# A nanobody on the strands of a WGR domain

The binder covered a surface of β-strands and adjoining loops on a WGR domain-containing protein from Anaerolineaceae, where hydrophobic side chains lay among polar and charged ones. All structures and binding outcomes here came from computation, not measurement.

Target sequence: MHLPGERLCYNLSMLMIKFVPEQKMARFYEVHVQSTLLDSHAVVCTWGSIKNGYHRVRMIKTQSIDEAEKIAKRIIQKKTKKGYAEMGP

Starting nanobody: QVQLQESGGGLVQSGGSLRLSCAASRNILSFLAMGWYRQAPGNQRELVASIFRNGFTVYVDSVKGRFTISRDIAENTVYLQMNSLNPEDTAVYYCKGLNPTLSGDYAYWGKGTQVTVSS

Here is the predicted structure of the unmutated complex.
Amino acid sequence: MHLPGERLCYNLSMLMIKFVPEQKMARFYEVHVQSTLLDSHAVVCTWGSIKNGYHRVRMIKTQSIDEAEKIAKRIIQKKTKKGYAEMGP
Amino acid sequence: QVQLQESGGGLVQSGGSLRLSCAASRNILSFLAMGWYRQAPGNQRELVASIFRNGFTVYVDSVKGRFTISRDIAENTVYLQMNSLNPEDTAVYYCKGLNPTLSGDYAYWGKGTQVTVSS
Repeated sequence: MHLPGERLCYNLSMLMIKFVPEQKMARFYEVHVQSTLLDSHAVVCTWGSIKNGYHRVRMIKTQSIDEAEKIAKRIIQKKTKKGYAEMGP
Repeated sequence: QVQLQESGGGLVQSGGSLRLSCAASRNILSFLAMGWYRQAPGNQRELVASIFRNGFTVYVDSVKGRFTISRDIAENTVYLQMNSLNPEDTAVYYCKGLNPTLSGDYAYWGKGTQVTVSS
């Protein structure tokens, strides 16, 4: 019996930061592709203020990991055009 | 049920150092970010330092160069190394986990640990 283990959870994740002078601190926007092994894929967007910890979350369910990645890349591009900078470790 | 347990607070002389620990009851990478906040009497709780799950760190200007946030993922623990402490650092320090969900549990807080810096 062959076990379905050839695909690992794939998680494209991008943290983006924009400085907001009024707050003397950054706002963040994080896009995360969430996947389980068998049944669901989503783009999870989380954004808010680093200073006070308030945030909002949006989930976009998709039919495939490829669709989720395409949506995530579009969101990242749109936010970059609005002054968010991609942050790596 | 998520629990955050702080330790390492205490009384220290000005110029001294302390290391705070925050042990989480679940994988710390499940949070978008973990961080340290502090509250002095009469003030609002304010950010001190935060570490995002991708490793990016943020500090408030007053602690840059003196404080370092770090983590041990295998131990589900976040640390705050505090050096060159001064009396203005006196506060209750809280650990926070930022939960990326729409449910009502969008952030988890520890109970806090007192840091007192004598002149």

Numbering runs sequentially along each chain, not by an antibody scheme, and every mutation was in the binder.

Initially, the binder's Phe52, Asn54 and Phe56 in CDR2 gathered around target Leu15, while its Arg53 formed a salt bridge with target Glu30. In CDR1, Leu32 rested on target Phe28, Glu30 and Thr46, and CDR3 lay over target His55 and Val57.

## CDR2 and its neighbours

The first step changed Arg53 to Gln and Asn54 to Ile, and the predicted hold on the target was far looser. No reliable pose emerged. Glutamine lacks the charge to pair with target Glu30, and isoleucine's side chain cannot replace the hydrogen bond to the target Met87 backbone.

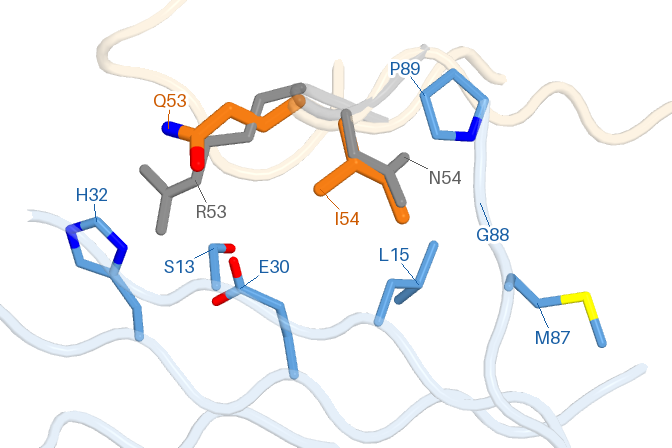
Arg53 to Gln and Asn54 to Ile, overlaid on the earlier pose near target Leu15, Glu30 and Met87, with old side chains gray, new ones orange and target residues blue. These views use one predicted model apiece and draw its polar contacts as dashes; the text follows the consensus of the predictions, so the two can differ.

Introducing Phe52 to Tyr, Asn54 to Asp and Phe56 to Asn greatly impaired modelled binding and left the pose uncertain. The phenylalanines had together covered target Leu15, Ile17, Phe28, Ile50 and Met87, a greasy patch that probably offered polar groups little.

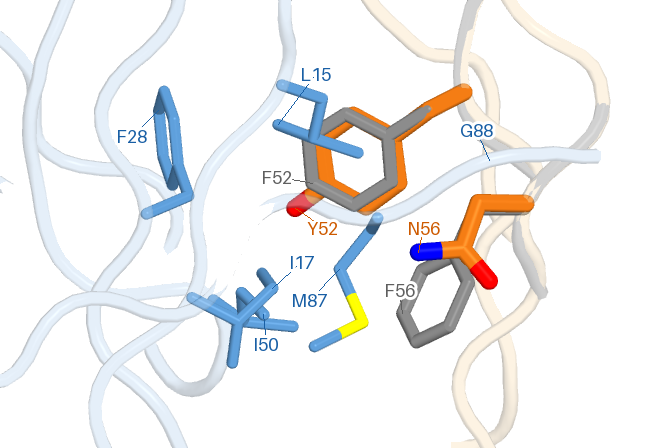
Phe52 to Tyr and Phe56 to Asn, overlaid on the earlier pose near target Leu15, Ile17 and Phe28.

For Leu32 to Asp, Phe56 to Leu and Tyr106 to Asn, the prediction was a large loss, again without a dependable pose. Aspartate would put like charge beside target Glu30, while the other mutations removed rings from target Leu15 and His55.

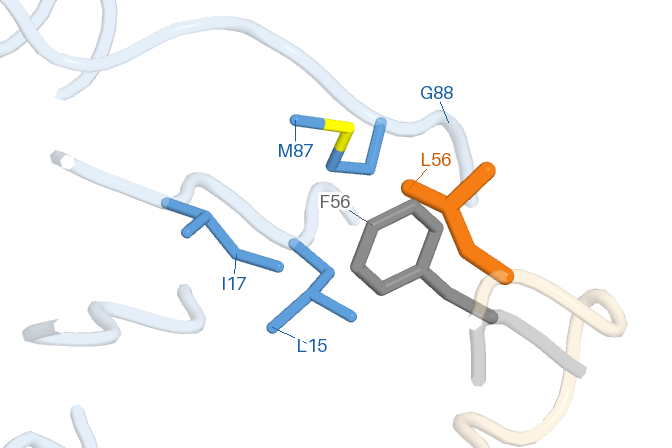
Phe56 to Leu beside target Leu15, Ile17 and Met87.

With Leu32 to His, Lys96 to Met and Leu102 to Val, the computed hold was looser. The placement was uncertain, but methionine cannot make lysine's hydrogen bond to the target Gly53 backbone, histidine brings polarity to target Phe28, and valine has less reach toward target Val57.

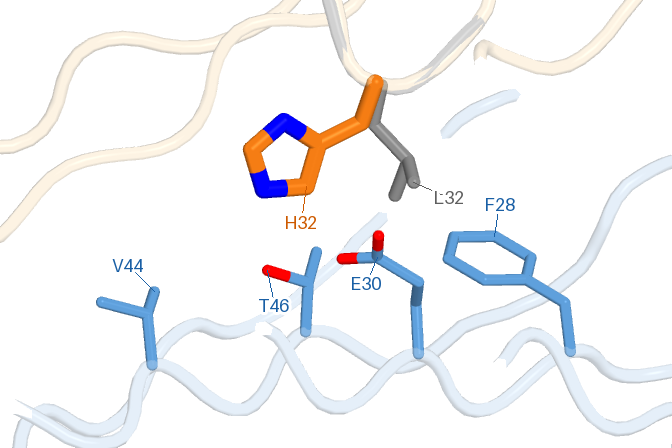
Leu32 to His, overlaid on the earlier pose near target Phe28, Glu30 and Thr46.

Combining Phe52 to Ser, Asn54 to Phe and Phe56 to Leu sharply impaired predicted binding, with no trustworthy pose. A new ring at 54 apparently could not make up for losing its aromatic neighbours and the bond to target Met87. The starting nanobody remained the best design so far.

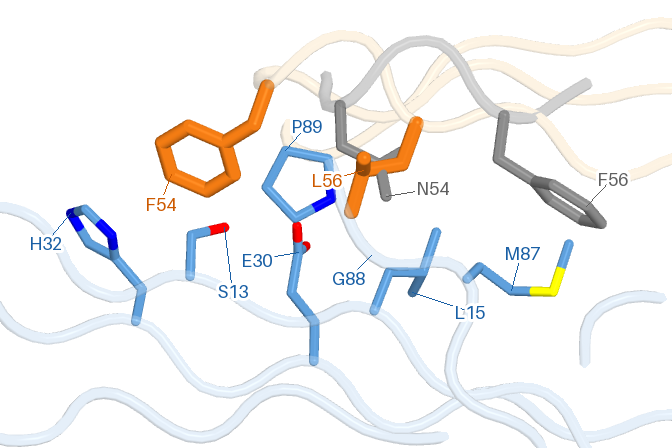
Asn54 to Phe and Phe56 to Leu near target Leu15 and Met87.

## CDR3 along His55 and Val57

Ala33 to Leu, Ser103 to Gly and Ala107 to Glu brought a predicted gain, and all were carried forward. Glu107 packed against target His55 and hydrogen-bonded to it, a natural pairing of carboxylate and imidazole that alanine could not offer. Leu33 only grazed target Phe28, and Gly103 made no steady contact. The pose also shifted, pairing binder Asp61 with target Lys51, so credit could not be assigned.

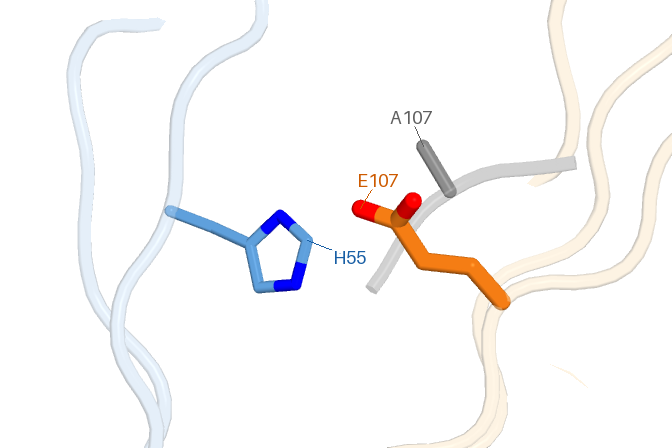
Ala107 to Glu beside target His55.

Against this new best design so far, Leu98 to Asn, Thr101 to Phe and Asp105 to Lys loosened the modelled hold. Asn98 stayed on target His55 and bonded to the target Gly53 backbone, but Phe101 gave up threonine's hydrogen bond to target Gln34, and Lys105 found no partner. The pose moved, breaking the salt bridge to target Lys51.

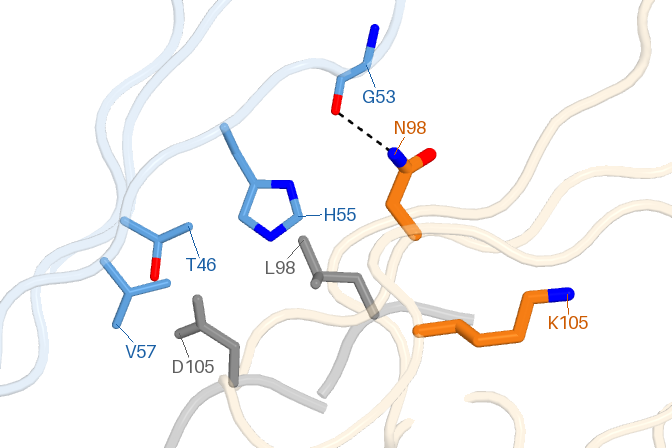
Leu98 to Asn and Asp105 to Lys near target Gly53, His55 and Val57.

Introducing Leu102 to Tyr, Gly104 to Val and Asp105 to Ser left predicted binding about the same, and they were not kept. Ser105 gained a hydrogen bond to target His55 as Glu107 lost its own. Tyr102 still touched target Thr36 and Met59 but lacked leucine's backbone bond to target Gln34, and Val104 brushed target Val57. Gains and losses seemingly cancelled.

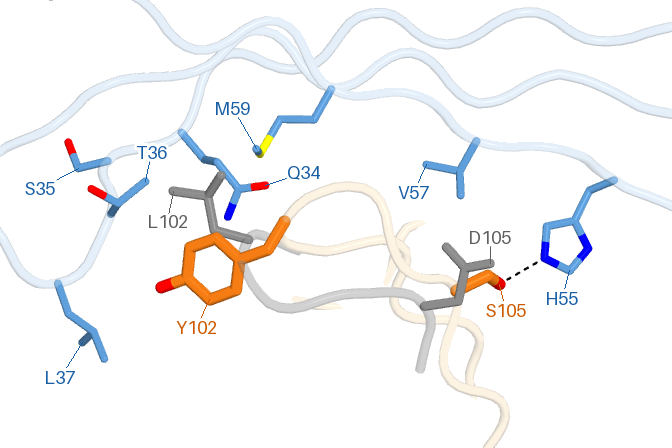
Leu102 to Tyr and Asp105 to Ser near target Gln34, Thr36, His55 and Met59.

Arg53 to Asn, Tyr59 to Met and Leu98 to Ser produced a large computed loss. Short, neutral Asn53 abandoned target Glu30, little Ser98 scarcely reached target His55, and Met59 lost tyrosine's faint touch on target Lys51.

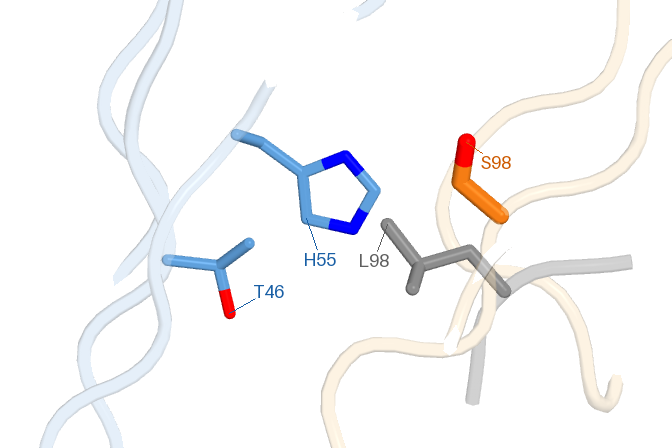
Leu98 to Ser near target Thr46 and His55.

With Leu29 to Ser, Leu102 to Tyr and Asp105 to Ser, the predicted hold was firmer, making this the best design so far. Here Tyr102 kept the backbone bond to target Gln34 and lay on target Ala42 and Lys61. Ser105 met target Val57, and binder Asn54 and Phe56 regained target Leu15. The variant differed from the eighth step's only in having Ser29 and Gly104, yet position 29 made no steady contact, so any influence was presumably indirect.

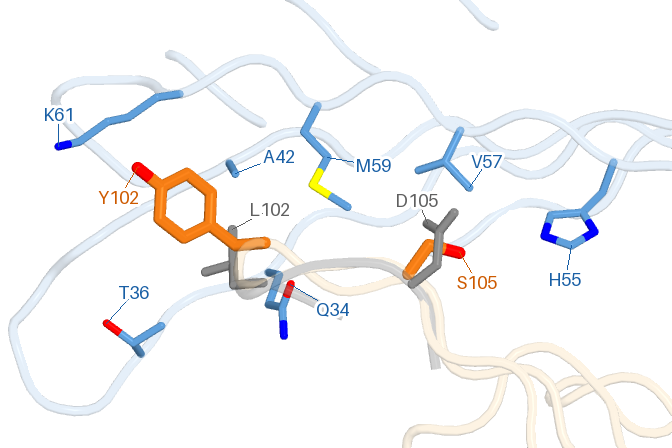
Leu102 to Tyr and Asp105 to Ser near target Gln34, Ala42, Val57 and Lys61.

Adding Asn99 to Asp and Gly104 to Val improved modelled binding, and both were retained. Asp99 had no steady partner, and Val104 traded glycine's slight touch on target Met59 for one on target Val57, so direct contacts explained little. Valine may have restrained the loop. Nearby, binder Ser105 settled against target His55, while in CDR2 Asn54 moved its bond from the target Met87 backbone to that of Gly88.

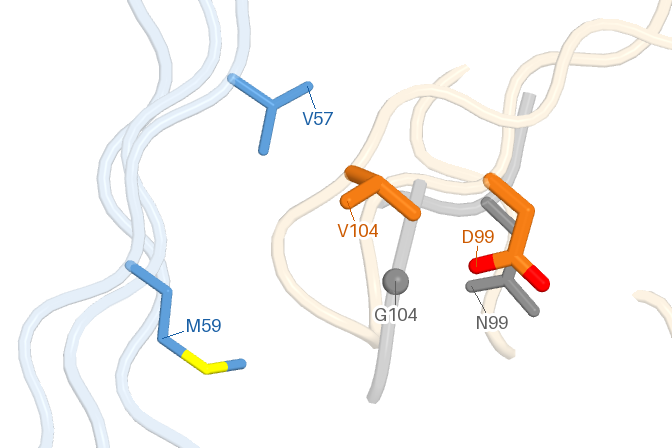
Asn99 to Asp and Gly104 to Val, with target Val57 and Met59.

## Across the strand surface

Phe56 to Leu, Thr101 to Pro and Glu107 to Gly gave a large predicted loss against the best design so far. The pose shifted, and Leu56 kept target Met87 but left Leu15 and Ile17. Pro101, which has no backbone NH, met target Val57 in place of bonding to target Gln34. Gly107 hardly touched target His55.

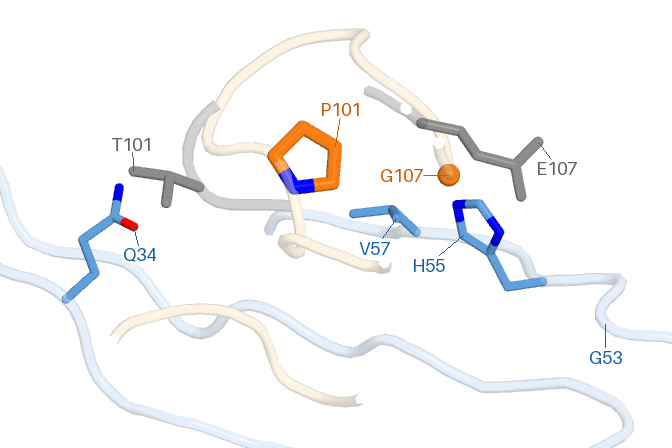
Thr101 to Pro and Glu107 to Gly near target Gln34, His55 and Val57.

The computed hold was looser with Leu98 to Phe and Val104 to Gly. Phe98 spread beyond target His55 onto Thr46 and Val57, but the binder's hydrogen bonds from Thr101 to target Gln34 and Ser105 to target His55 disappeared. Extra bulk or a more flexible loop may have disturbed them.

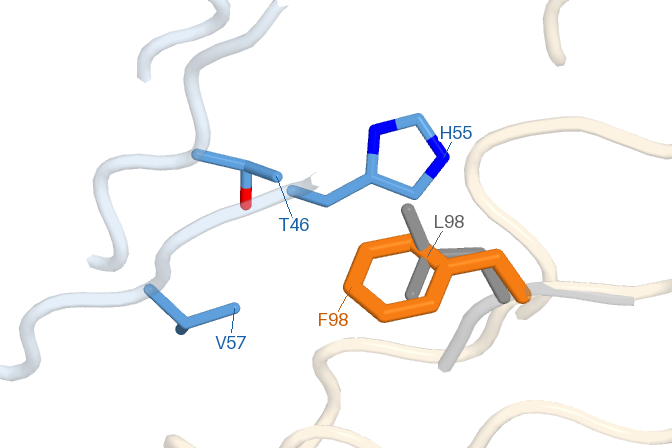
Leu98 to Phe against target Thr46, His55 and Val57.

Reverting Ser29 to Leu and Val104 to Gly greatly impaired predicted binding, although neither position had much direct contact. Elsewhere, binder Leu32 left target Phe28, Arg53 left target His32, and Asn54 bonded to target Met87 again. An effect on loop shape was plausible but unproven.

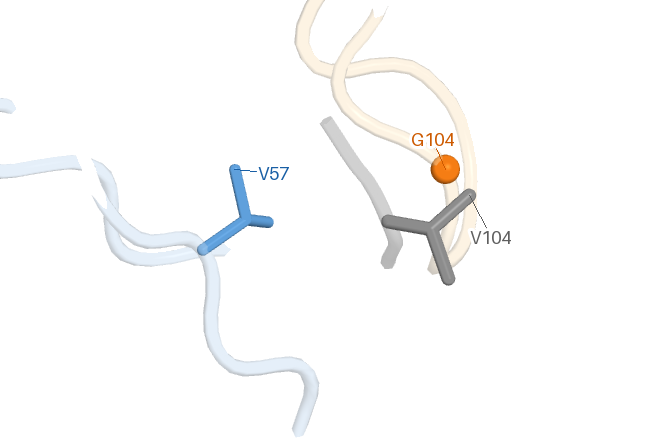
Val104 to Gly near target Val57.

For Arg53 to Asn, Phe56 to Leu and Ser105 to Thr, the modelled result was a large loss. Asn53 reached neither target Glu30 nor His32, and the smaller Leu56 uncovered target Leu15. Thr105 kept a hydroxyl but lost target His55, perhaps because its branch fitted poorly.

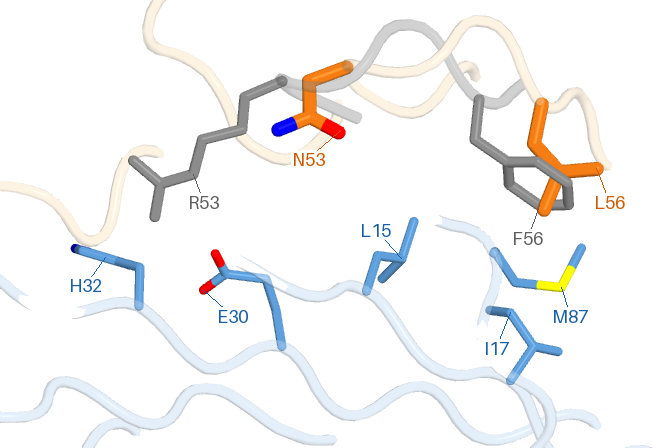
Arg53 to Asn and Phe56 to Leu near target Leu15, Glu30 and His32.

With Leu98 to Tyr, Pro100 to Asn and Tyr102 to Trp, the predicted hold was looser. Trp102 spread widely, including over target Leu8, Thr36 and Met59, and Tyr98 added target Thr46. Asn100 exchanged proline's packing on target Val57 for a hydrogen bond to that threonine. The broader coverage apparently did not repay the lost bonds of binder Thr101 and Ser105.

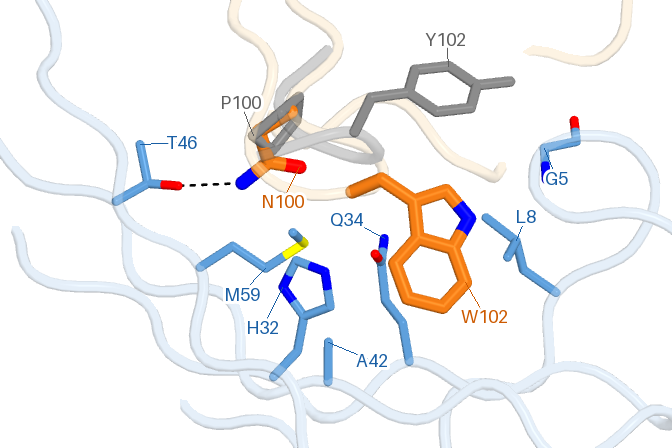
Pro100 to Asn and Tyr102 to Trp near target Leu8, Gln34, Thr46 and Met59.

Introducing Arg53 to Lys, Phe56 to Met and Thr101 to Asn severely impaired computed binding. Lys53 kept the charge but not the salt bridge to target Glu30, suggesting that arginine's reach and flat guanidinium mattered. Met56 retained only target Ile17, and Asn101 merely skimmed target Gln34.

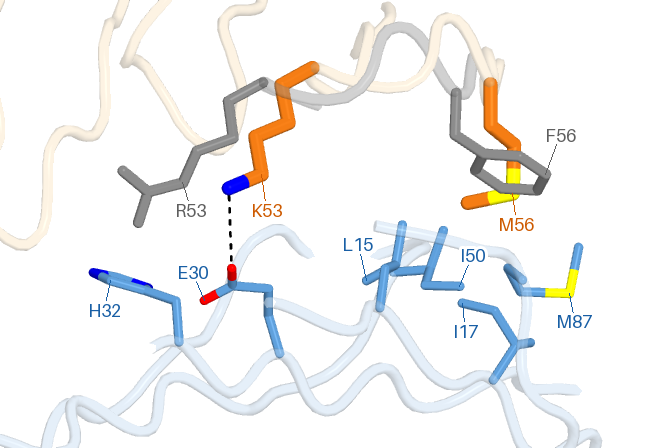
Arg53 to Lys and Phe56 to Met near target Ile17, Glu30 and His32.

Phe56 to Tyr, Thr101 to Ile and Glu107 to Lys yielded a predicted loss. Tyr56 preserved the packing on target Leu15, Ile17 and Met87, and Lys107 still lay on target His55. Ile101 swapped the backbone bond to target Gln34 for contact with target His2 and Leu8. That swap, the charge reversal or the added hydroxyl could each have contributed.

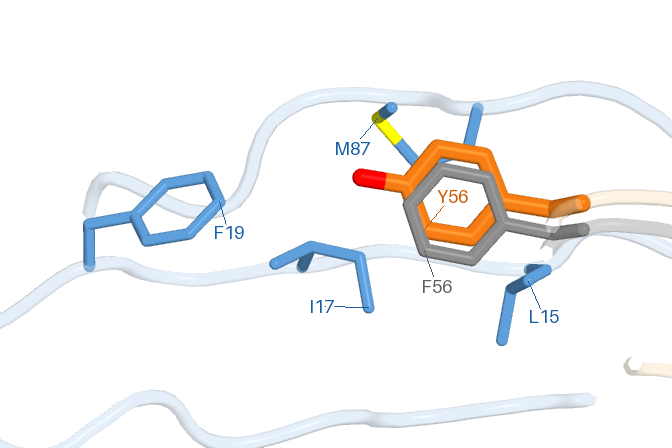
Phe56 to Tyr against target Leu15, Ile17 and Met87.

## The interface as a whole

The best design overall came from the eleventh step, with a confidently modelled interface and far better predicted binding than the start. It carried Ser29, Leu33, Asp99, Tyr102, Gly103, Val104, Ser105 and Glu107.

Final nanobody: QVQLQESGGGLVQSGGSLRLSCAASRNISSFLLMGWYRQAPGNQRELVASIFRNGFTVYVDSVKGRFTISRDIAENTVYLQMNSLNPEDTAVYYCKGLDPTYGVSYEYWGKGTQVTVSS

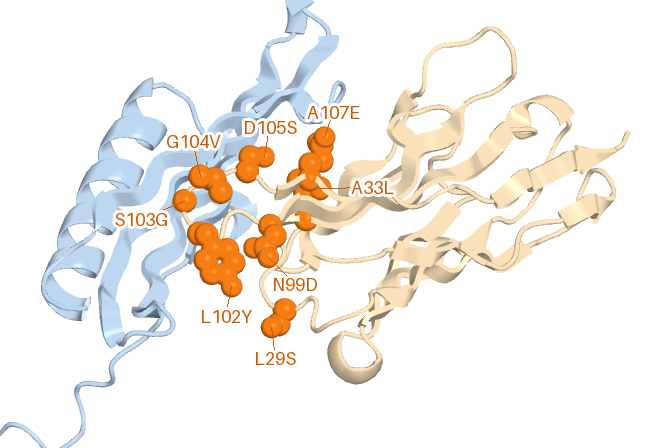
The final complex, with the target pale blue, the binder pale orange and side chains differing from the start as orange spheres.

Because mutations always came in groups, preferences at single positions remained inferences. The predictions favored phenylalanines at binder positions 52 and 56 over the hydrophobic patch around target Leu15, with Asn54 bonding to the adjacent backbone. They favored Leu32 on target Phe28 and Arg53 against target Glu30 and His32. In CDR3, they favored Leu98, Ser105 and Glu107 around target His55, Pro100 on target Val57, and Thr101 backbone-bonded to target Gln34. Ser29 and Val104 were worth keeping despite little contact.

The predictions disfavored variants that replaced Arg53, even with lysine, removed the ring at 56, or put polar side chains at 32. They also went against larger CDR3 residues that covered more surface while hydrogen bonds to target Gln34 and His55 were lost.